# Side-chain recognition between a minibinder and a Nocardiopsis SH3 domain-containing protein

The target is an SH3 domain-containing protein from Nocardiopsis: MRILQGAGAAACAAVLAMAPVQAAQAGEPVCEQVASARDSTGATLWIETCDPYAVRAGGENLAPGATVVLREAGKGMYLAEATVAEGEDWAVTEYWSGYVGYGEDRPYGHVATVDIGDGNELILRDF

The starting minibinder is: MTAEEAIELIETTGDGDLYYEKIGDAVVLYADDEIVVEKSDPSFVIDVDGATYRFEDGALYRKRA

This is the structural model for those sequences.
């Protein structure tokens, strides 16, 4: 089951519903995981984008206090972050959708990072 | 992610001190020393701008000094 790789544990069945297949319903966003990475210890990091434009990042098998950060590609704008809560092993950022009408043009892509211990960061891009 | 894509990501997220050329199936990086990374290389390690970048098993890592 790929739910654990693409989303937090709380969303275990939502991936099987696959919002893209339901695009016929008016106004419902179509979201999909567009990139993922995993380190050798099992920590994961992923990026999800939607149509209409929205984006978030998340990760699983993370230590408490680890922070997932999402930015526009390059040295672009910080978009969102989420920190793994005490007692948890995952984090997911809020969706960022600023300037959706203005930003229908998505020229850059996105970069996500997460600290995985000992000063190391896992880095992921969706472009 | 390929080794070539990882080099592109390092260049994009760094301070721009990484210079490289794509030559056939290789990426040649120019810093203090010339480093050659093949597109199919399973791993590499480079130091850029006070950070160490490690590519391994399709993933990219950064450790700042």
């Amino acid at each position: 089951m790929r739910i654990l790789q693409g989303a937090g544990a709380a969303a275990c069945a939502a991936v099987l519903a696959m919002a893209p297949v339901q695009a016929a319903q008016a106004g419902e966003p179509v979201c999909e995981q567009v990139a993922s990475a995993r380190d050798s210890t099992g920590a994961t990091l992923w990026i999800e984008t939607c149509d209409p434009y929205a984006v978030r990042a998340g990760g699983e098998n993370l230590a408490p206090g680890a922070t997932v950060v999402l930015r526009e590609a390059g040295k672009g704008m910080y978009l969102a972050e989420a920190t793994v809560a005490e007692g948890e092993d995952w984090a997911v950022t809020e969706y960022w959708s600023g300037y959706v009408g203005y930003g229908e043009d998505r020229p850059y892509g996105h970069v996500a990072t997460v600290d995985i211990g000992d000063g190391n960061e896992l880095i992921l891009r969706d472009f | 992610m390929t080794a070539e894509e990882a080099i592109e990501l390092i260049e994009t997220t760094g301070d721009g001190d990484l210079y490289y050329e794509k030559i056939g199936d290789a990426v040649v990086l120019y810093a203090d020393d010339e480093i050659v990374v093949e597109k199919s290389d399973p791993s590499f390690v480079i130091d850029v701008d006070g950070a160490t970048y490690r590519f391994e098993d399709g993933a990219l890592y950064r450790k700042r000094a």

Every structure and binding outcome here is predicted by computation, not measured.

Round 1. The complex between the target and the R62A variant is predicted to be far weaker than the starting complex. Binder R62, on strand 6, forms a backbone hydrogen bond and a salt bridge with target E121 and rests against target I123. Alanine lacks both the charge and the reach, which may explain why no reliable binding mode emerges.

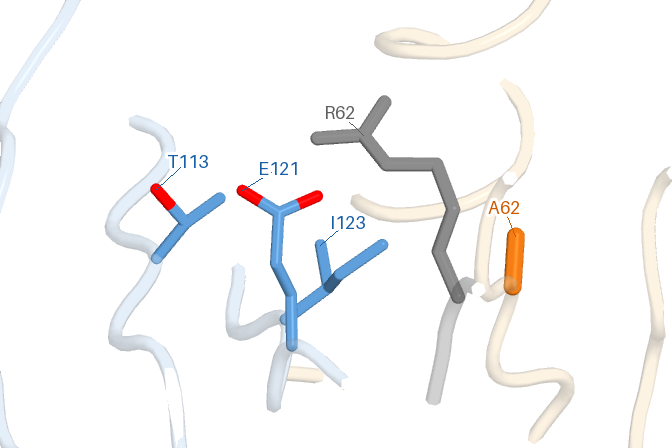
R62A overlaid on the earlier pose, with the old side chain gray, the new one orange and target T113, E121 and I123 blue. In every panel, a dashed line is a polar contact in that particular model; only those that persist from model to model count as bonds in the text.

Round 2. The modelled grip of the E5H variant on the target loosens greatly. Binder E5, on helix 1, lies against target R125. Histidine plausibly gives up a favorable negative charge beside that arginine, but the variant cannot be placed with confidence.

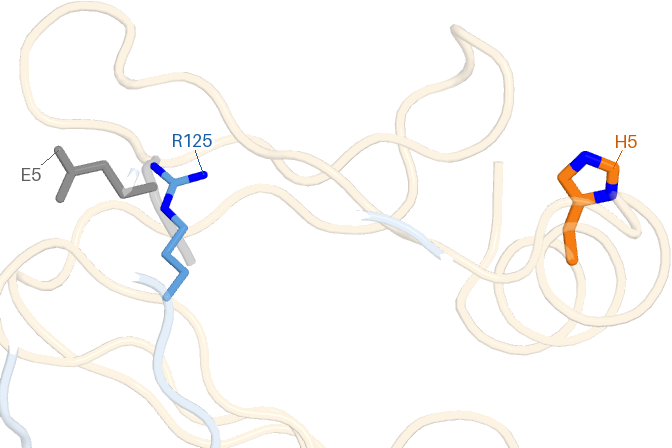
E5H overlaid on the earlier pose, beside target R125.

Round 3. Given R64V, binding is expected to be much diminished. Binder R64, in the loop after strand 6, supplies a second salt bridge to target E121. Valine cannot form such an ion pair, and the variant's position on the target becomes uncertain.

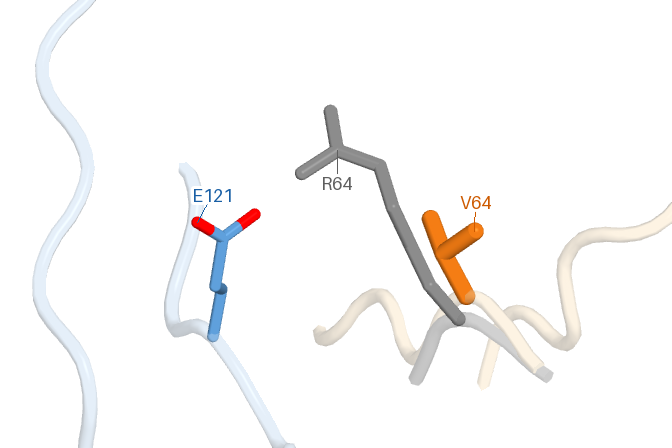
R64V, shown with target E121.

Round 4. The prediction for the E5W variant is that it binds the target far worse. A bulky indole replaces the glutamate next to target R125, and no dependable complex results. As with histidine, either the lost charge or the added ring could be responsible. The starting sequence remains the working design.

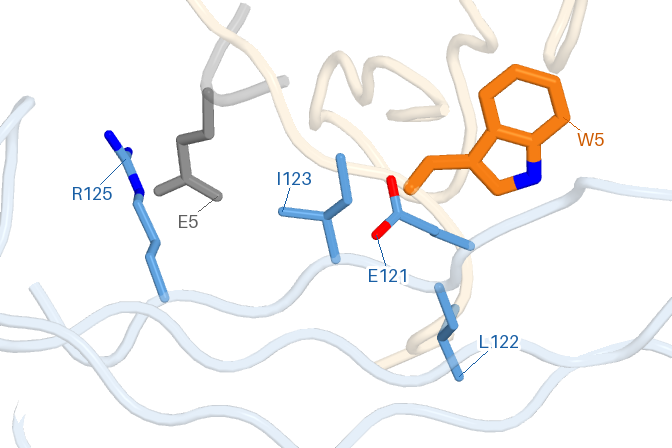
E5W overlaid on the earlier pose, with target E121, L122, I123 and R125.

Round 5. T13V+A59V seems to help predicted binding greatly. On binder helix 1, T13 touches target V111, whereas valine reaches both V111 and I123. Exchanging a hydroxyl for a methyl group probably suits this nonpolar patch. Binder position 59, on strand 6, grazes target R38 and L122 before and after, and now brushes A37 too. The two contributions are not separated, and both mutations enter the working design.

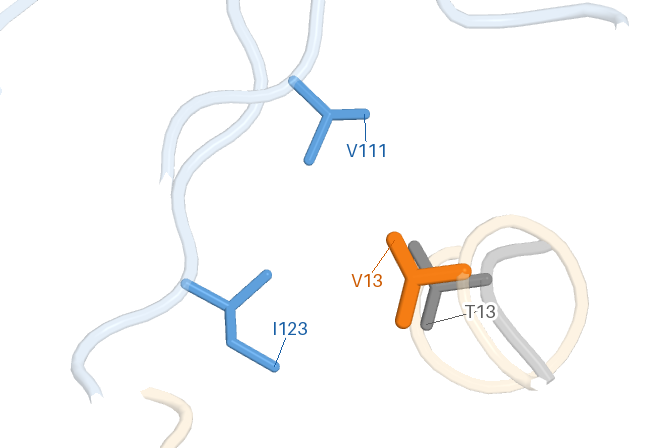
T13V, shown with target V111 and I123.

Round 6. L60S renders the binder far less able to bind in the model. Binder L60, on strand 6, meets target I123 through both a backbone hydrogen bond and nonpolar packing. Serine has the same backbone groups yet yields no trustworthy placement, suggesting that the strand pairing needs support from the side chain.

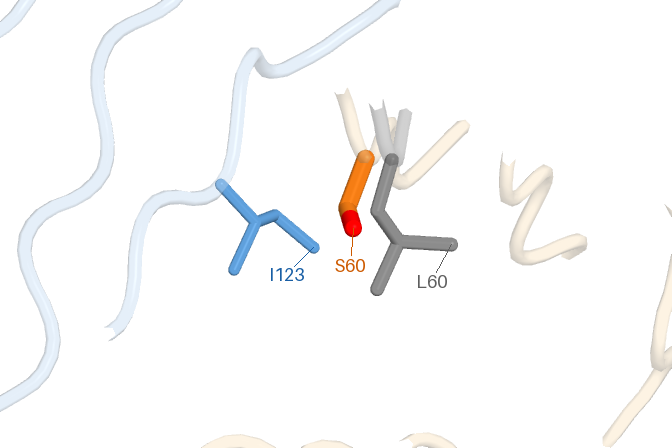
L60S, shown with target I123.

Round 7. The complex with the T12A+L60Y variant is predicted to hold far less tightly than that with the working design. Binder T12 only skims target A73 and V111, while L60 sits against target I123. Tyrosine may be too large for that site, but the new geometry is unresolved and neither mutation is tested alone.

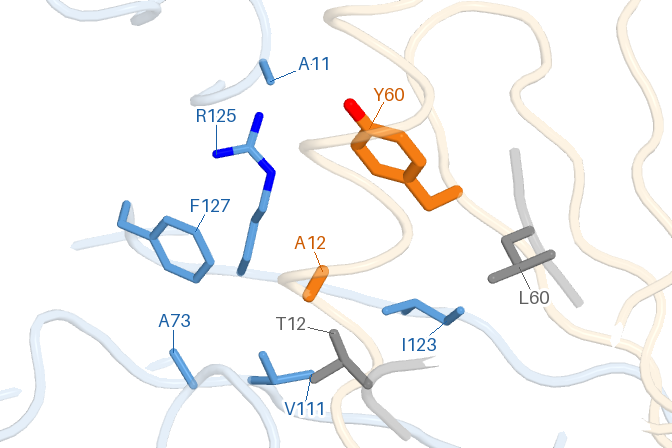
T12A+L60Y, with target residues including A73, V111 and I123.

Round 8. The computed grip of the G14A+S40D variant tightens. Both positions lie in binder loops, and neither makes a lasting contact with the target before or after, so their contacts do not explain the gain. Alanine might stiffen the loop leaving helix 1. Both mutations are carried forward.

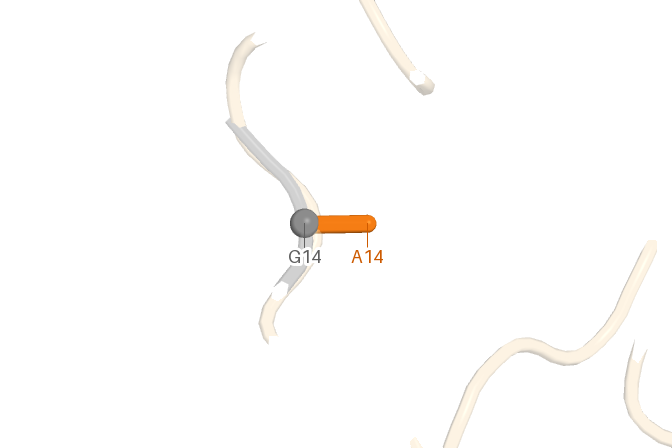
G14A, with no target residue near enough to draw.

Round 9. Given V13T+A59V's counterpart on the starting sequence, V13T+V59A, binding is expected to be diminished. Binder position 13 goes from packing against target V111 to merely brushing V111 and G74, while position 59 stays peripheral. Binder L9 also loses the contact with target L124 that it has in the working design. The result agrees with round 5, and both valines stay.

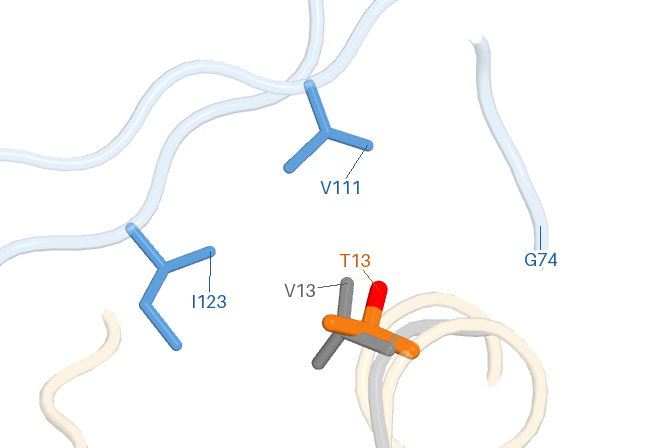
V13T, shown with target G74, V111 and I123.

Round 10. For the R62K variant, the prediction is much worse binding. Lysine keeps the backbone hydrogen bond to target E121 and the packing against target I123, but the salt bridge disappears, and binder L9 parts from target L124. Positive charge alone appears insufficient, perhaps because reaching E121 takes arginine's longer, forked side chain.

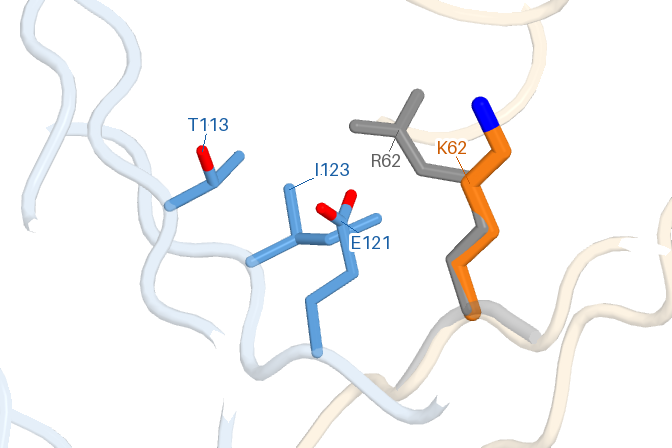
R62K, shown with target T113, E121 and I123.

Round 11. T12E appears to help binding in the model. On binder helix 1, T12 by now rests against target A73. Glutamate keeps that contact, extends to target G74 and R125, hydrogen-bonds to the G74 backbone and forms a salt bridge with R125, which gives up its bridge to binder E8. Binder E5 also meets target F127, and binder A14 gains a backbone hydrogen bond to target K75. The longer, acidic side chain probably anchors the helix better, and it joins the working design.

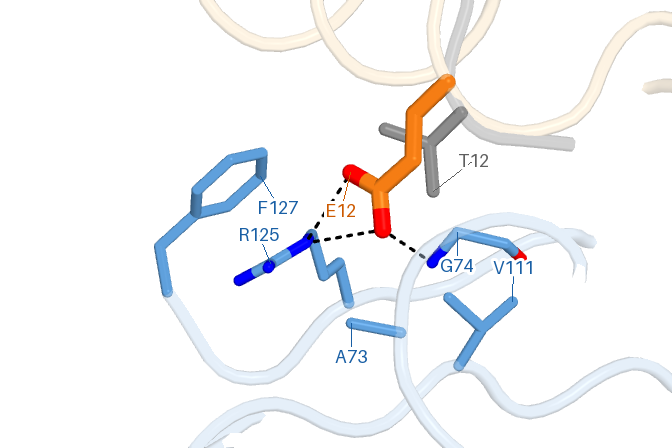
T12E, shown with target A73, G74, V111, R125 and F127.

Round 12. L9M+Y53L leaves the binder with far lower predicted affinity. Binder L9, on helix 1, spans target I123, L124 and R125, but methionine retains only R125. Binder Y53, on strand 5, touches target I123, which the shorter leucine no longer does steadily. Contacts along helix 1 also rearrange, and binder V13 picks up I123. Thinner packing around I123 is nevertheless a likely cause, though the cost cannot be divided between the mutations.

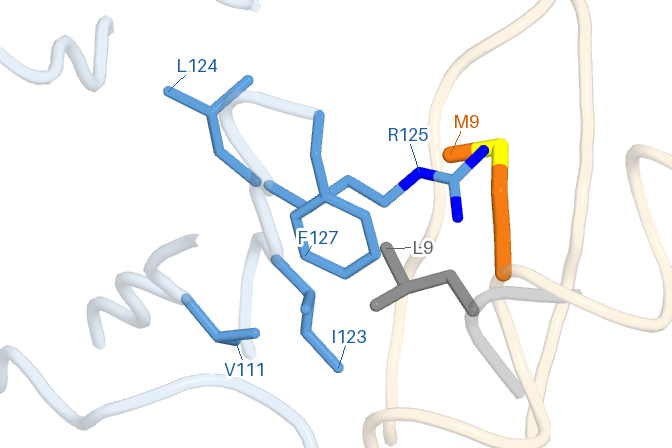
L9M, shown with target V111, I123, L124, R125 and F127.

Round 13. The complex between the target and the V13A variant is computed to be less tight than the working design's. Alanine loses valine's contact with target V111. Nearby, binder E12 packs less extensively and binder A14 loses its hydrogen bond to target K75. Position 13 seems to need bulk as well as nonpolar character.

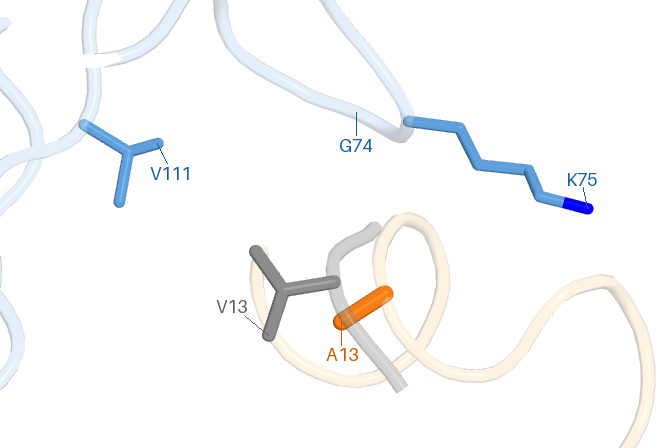
V13A, shown with target G74, K75 and V111.

Round 14. The predicted grip of the L60F+K63E variant loosens sharply. In the working design, L60 lies against target I123, while K63 hydrogen-bonds to the backbone of target D118 and touches N120. Phenylalanine may crowd the first site, and glutamate puts a negative charge near an aspartate while removing a hydrogen-bond donor. With no credible complex to inspect, either could be at fault.

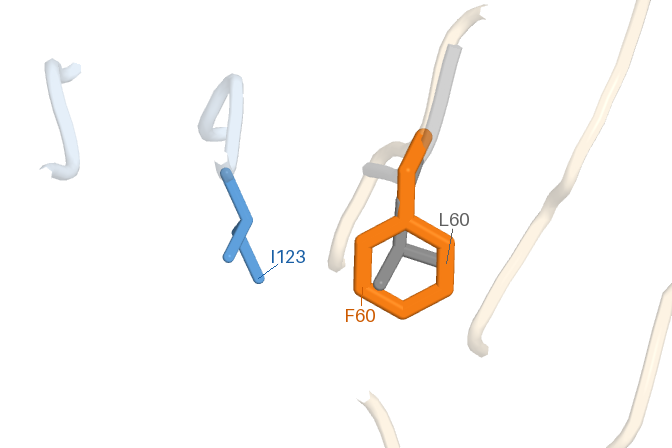
L60F, shown with target I123.

Round 15. Given L9Q, the model expects greatly diminished binding. Glutamine still touches target I123 and R125 but loses L124. Binder E5 and E12 shed packing contacts, although binder E8 regains its salt bridge with target R125. A polar amide is probably a poor substitute for leucine against this hydrophobic stretch.

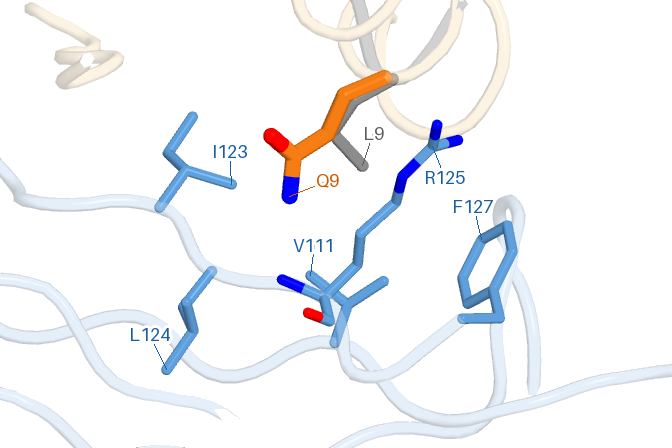
L9Q, shown with target V111, I123, L124, R125 and F127.

Round 16. As for the S43E+I46L variant, it is predicted to bind the target worse. Binder position 43 is in a loop and position 46 is on strand 4, and neither engages the target steadily in either design. The contacts offer no explanation, though an effect on the binder's own fold is possible.

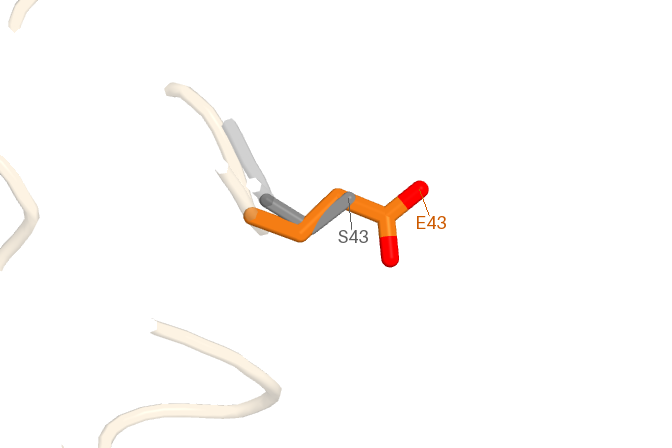
S43E, with no target residue near enough to draw.

Round 17. L60Q+R62Q seems to hurt modelled binding severely. The original residues pair binder strand 6 with target I123 and E121. Two glutamines remove a hydrophobic side chain and a positive charge together, and no convincing binding mode remains, in keeping with the earlier losses at each position.

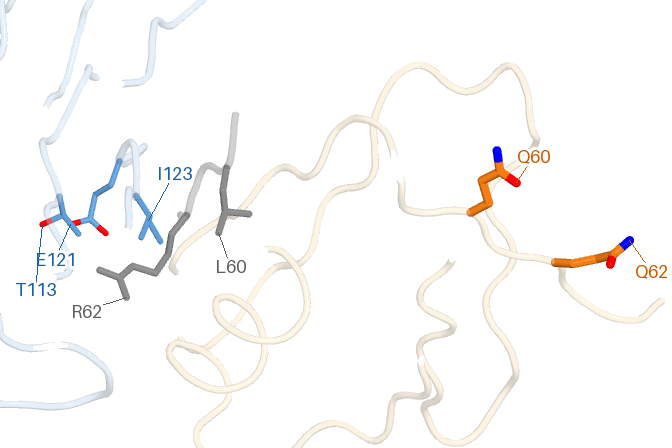
L60Q+R62Q overlaid on the earlier pose, with target T113, E121 and I123.

Round 18. R62N makes the design a weaker predicted binder. Asparagine preserves the backbone hydrogen bond to target E121 and the contact with target I123, but forfeits the salt bridge, the likely source of the loss. The contacts at this position do not explain why it costs less than lysine does in an earlier working design.

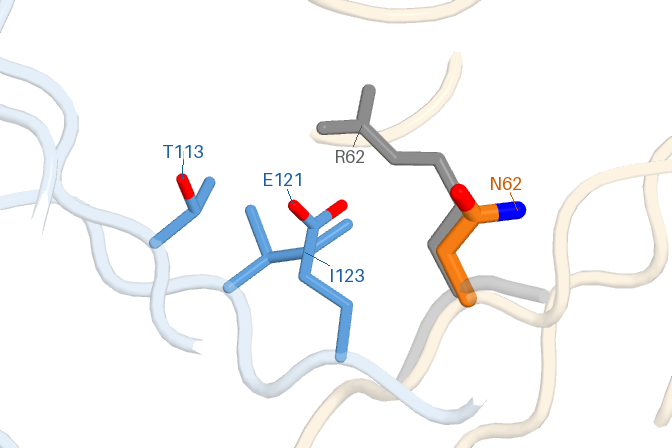
R62N, shown with target T113, E121 and I123.

The best design overall is the working design from round 11, which carries T12E+T13V+G14A+S40D+A59V. It is predicted to bind far better than the start, through a confidently modelled interface.

Its sequence is: MTAEEAIELIEEVADGDLYYEKIGDAVVLYADDEIVVEKDDPSFVIDVDGATYRFEDGVLYRKRA

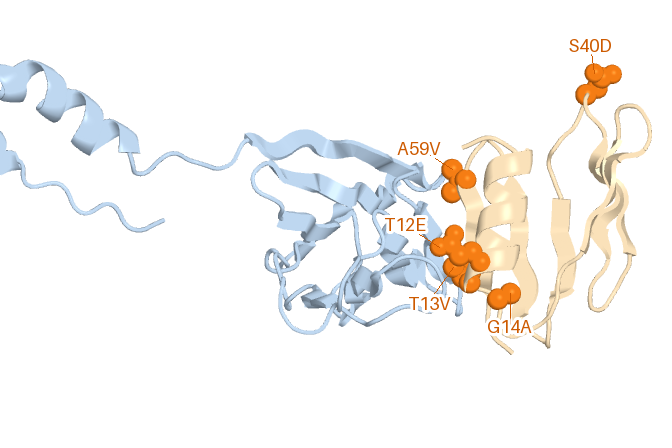
The whole final complex, with the target pale blue, the binder pale orange and the side chains that differ from the start as orange spheres.

The predictions favor a binder that pairs a strand with the target backbone at E121 and I123 and covers target V111 and I123 with nonpolar side chains. On the binder, this means leucine at 9 and 60 and valine at 13. Binder Y53 adds to that cluster, though it is never varied alone. Binder Y61, never varied at all, lies against target D39, I116 and L122 and hydrogen-bonds to D39.

Around this core, the predictions favor complementary charges: arginine at binder positions 62 and 64 for target E121, and glutamate at 12 for target R125 and the G74 backbone. Binder E5 is preferred to either ring tried, and binder K63 offers a hydrogen bond to the backbone of target D118. Binder A14, D40 and V59 are supported only as members of paired mutations. The changes to avoid are replacing either arginine, even with lysine at 62, putting polar residues at 9 or 60, and shrinking position 13. Aromatic residues at 60 also look unfavorable, although each is tested only alongside another mutation.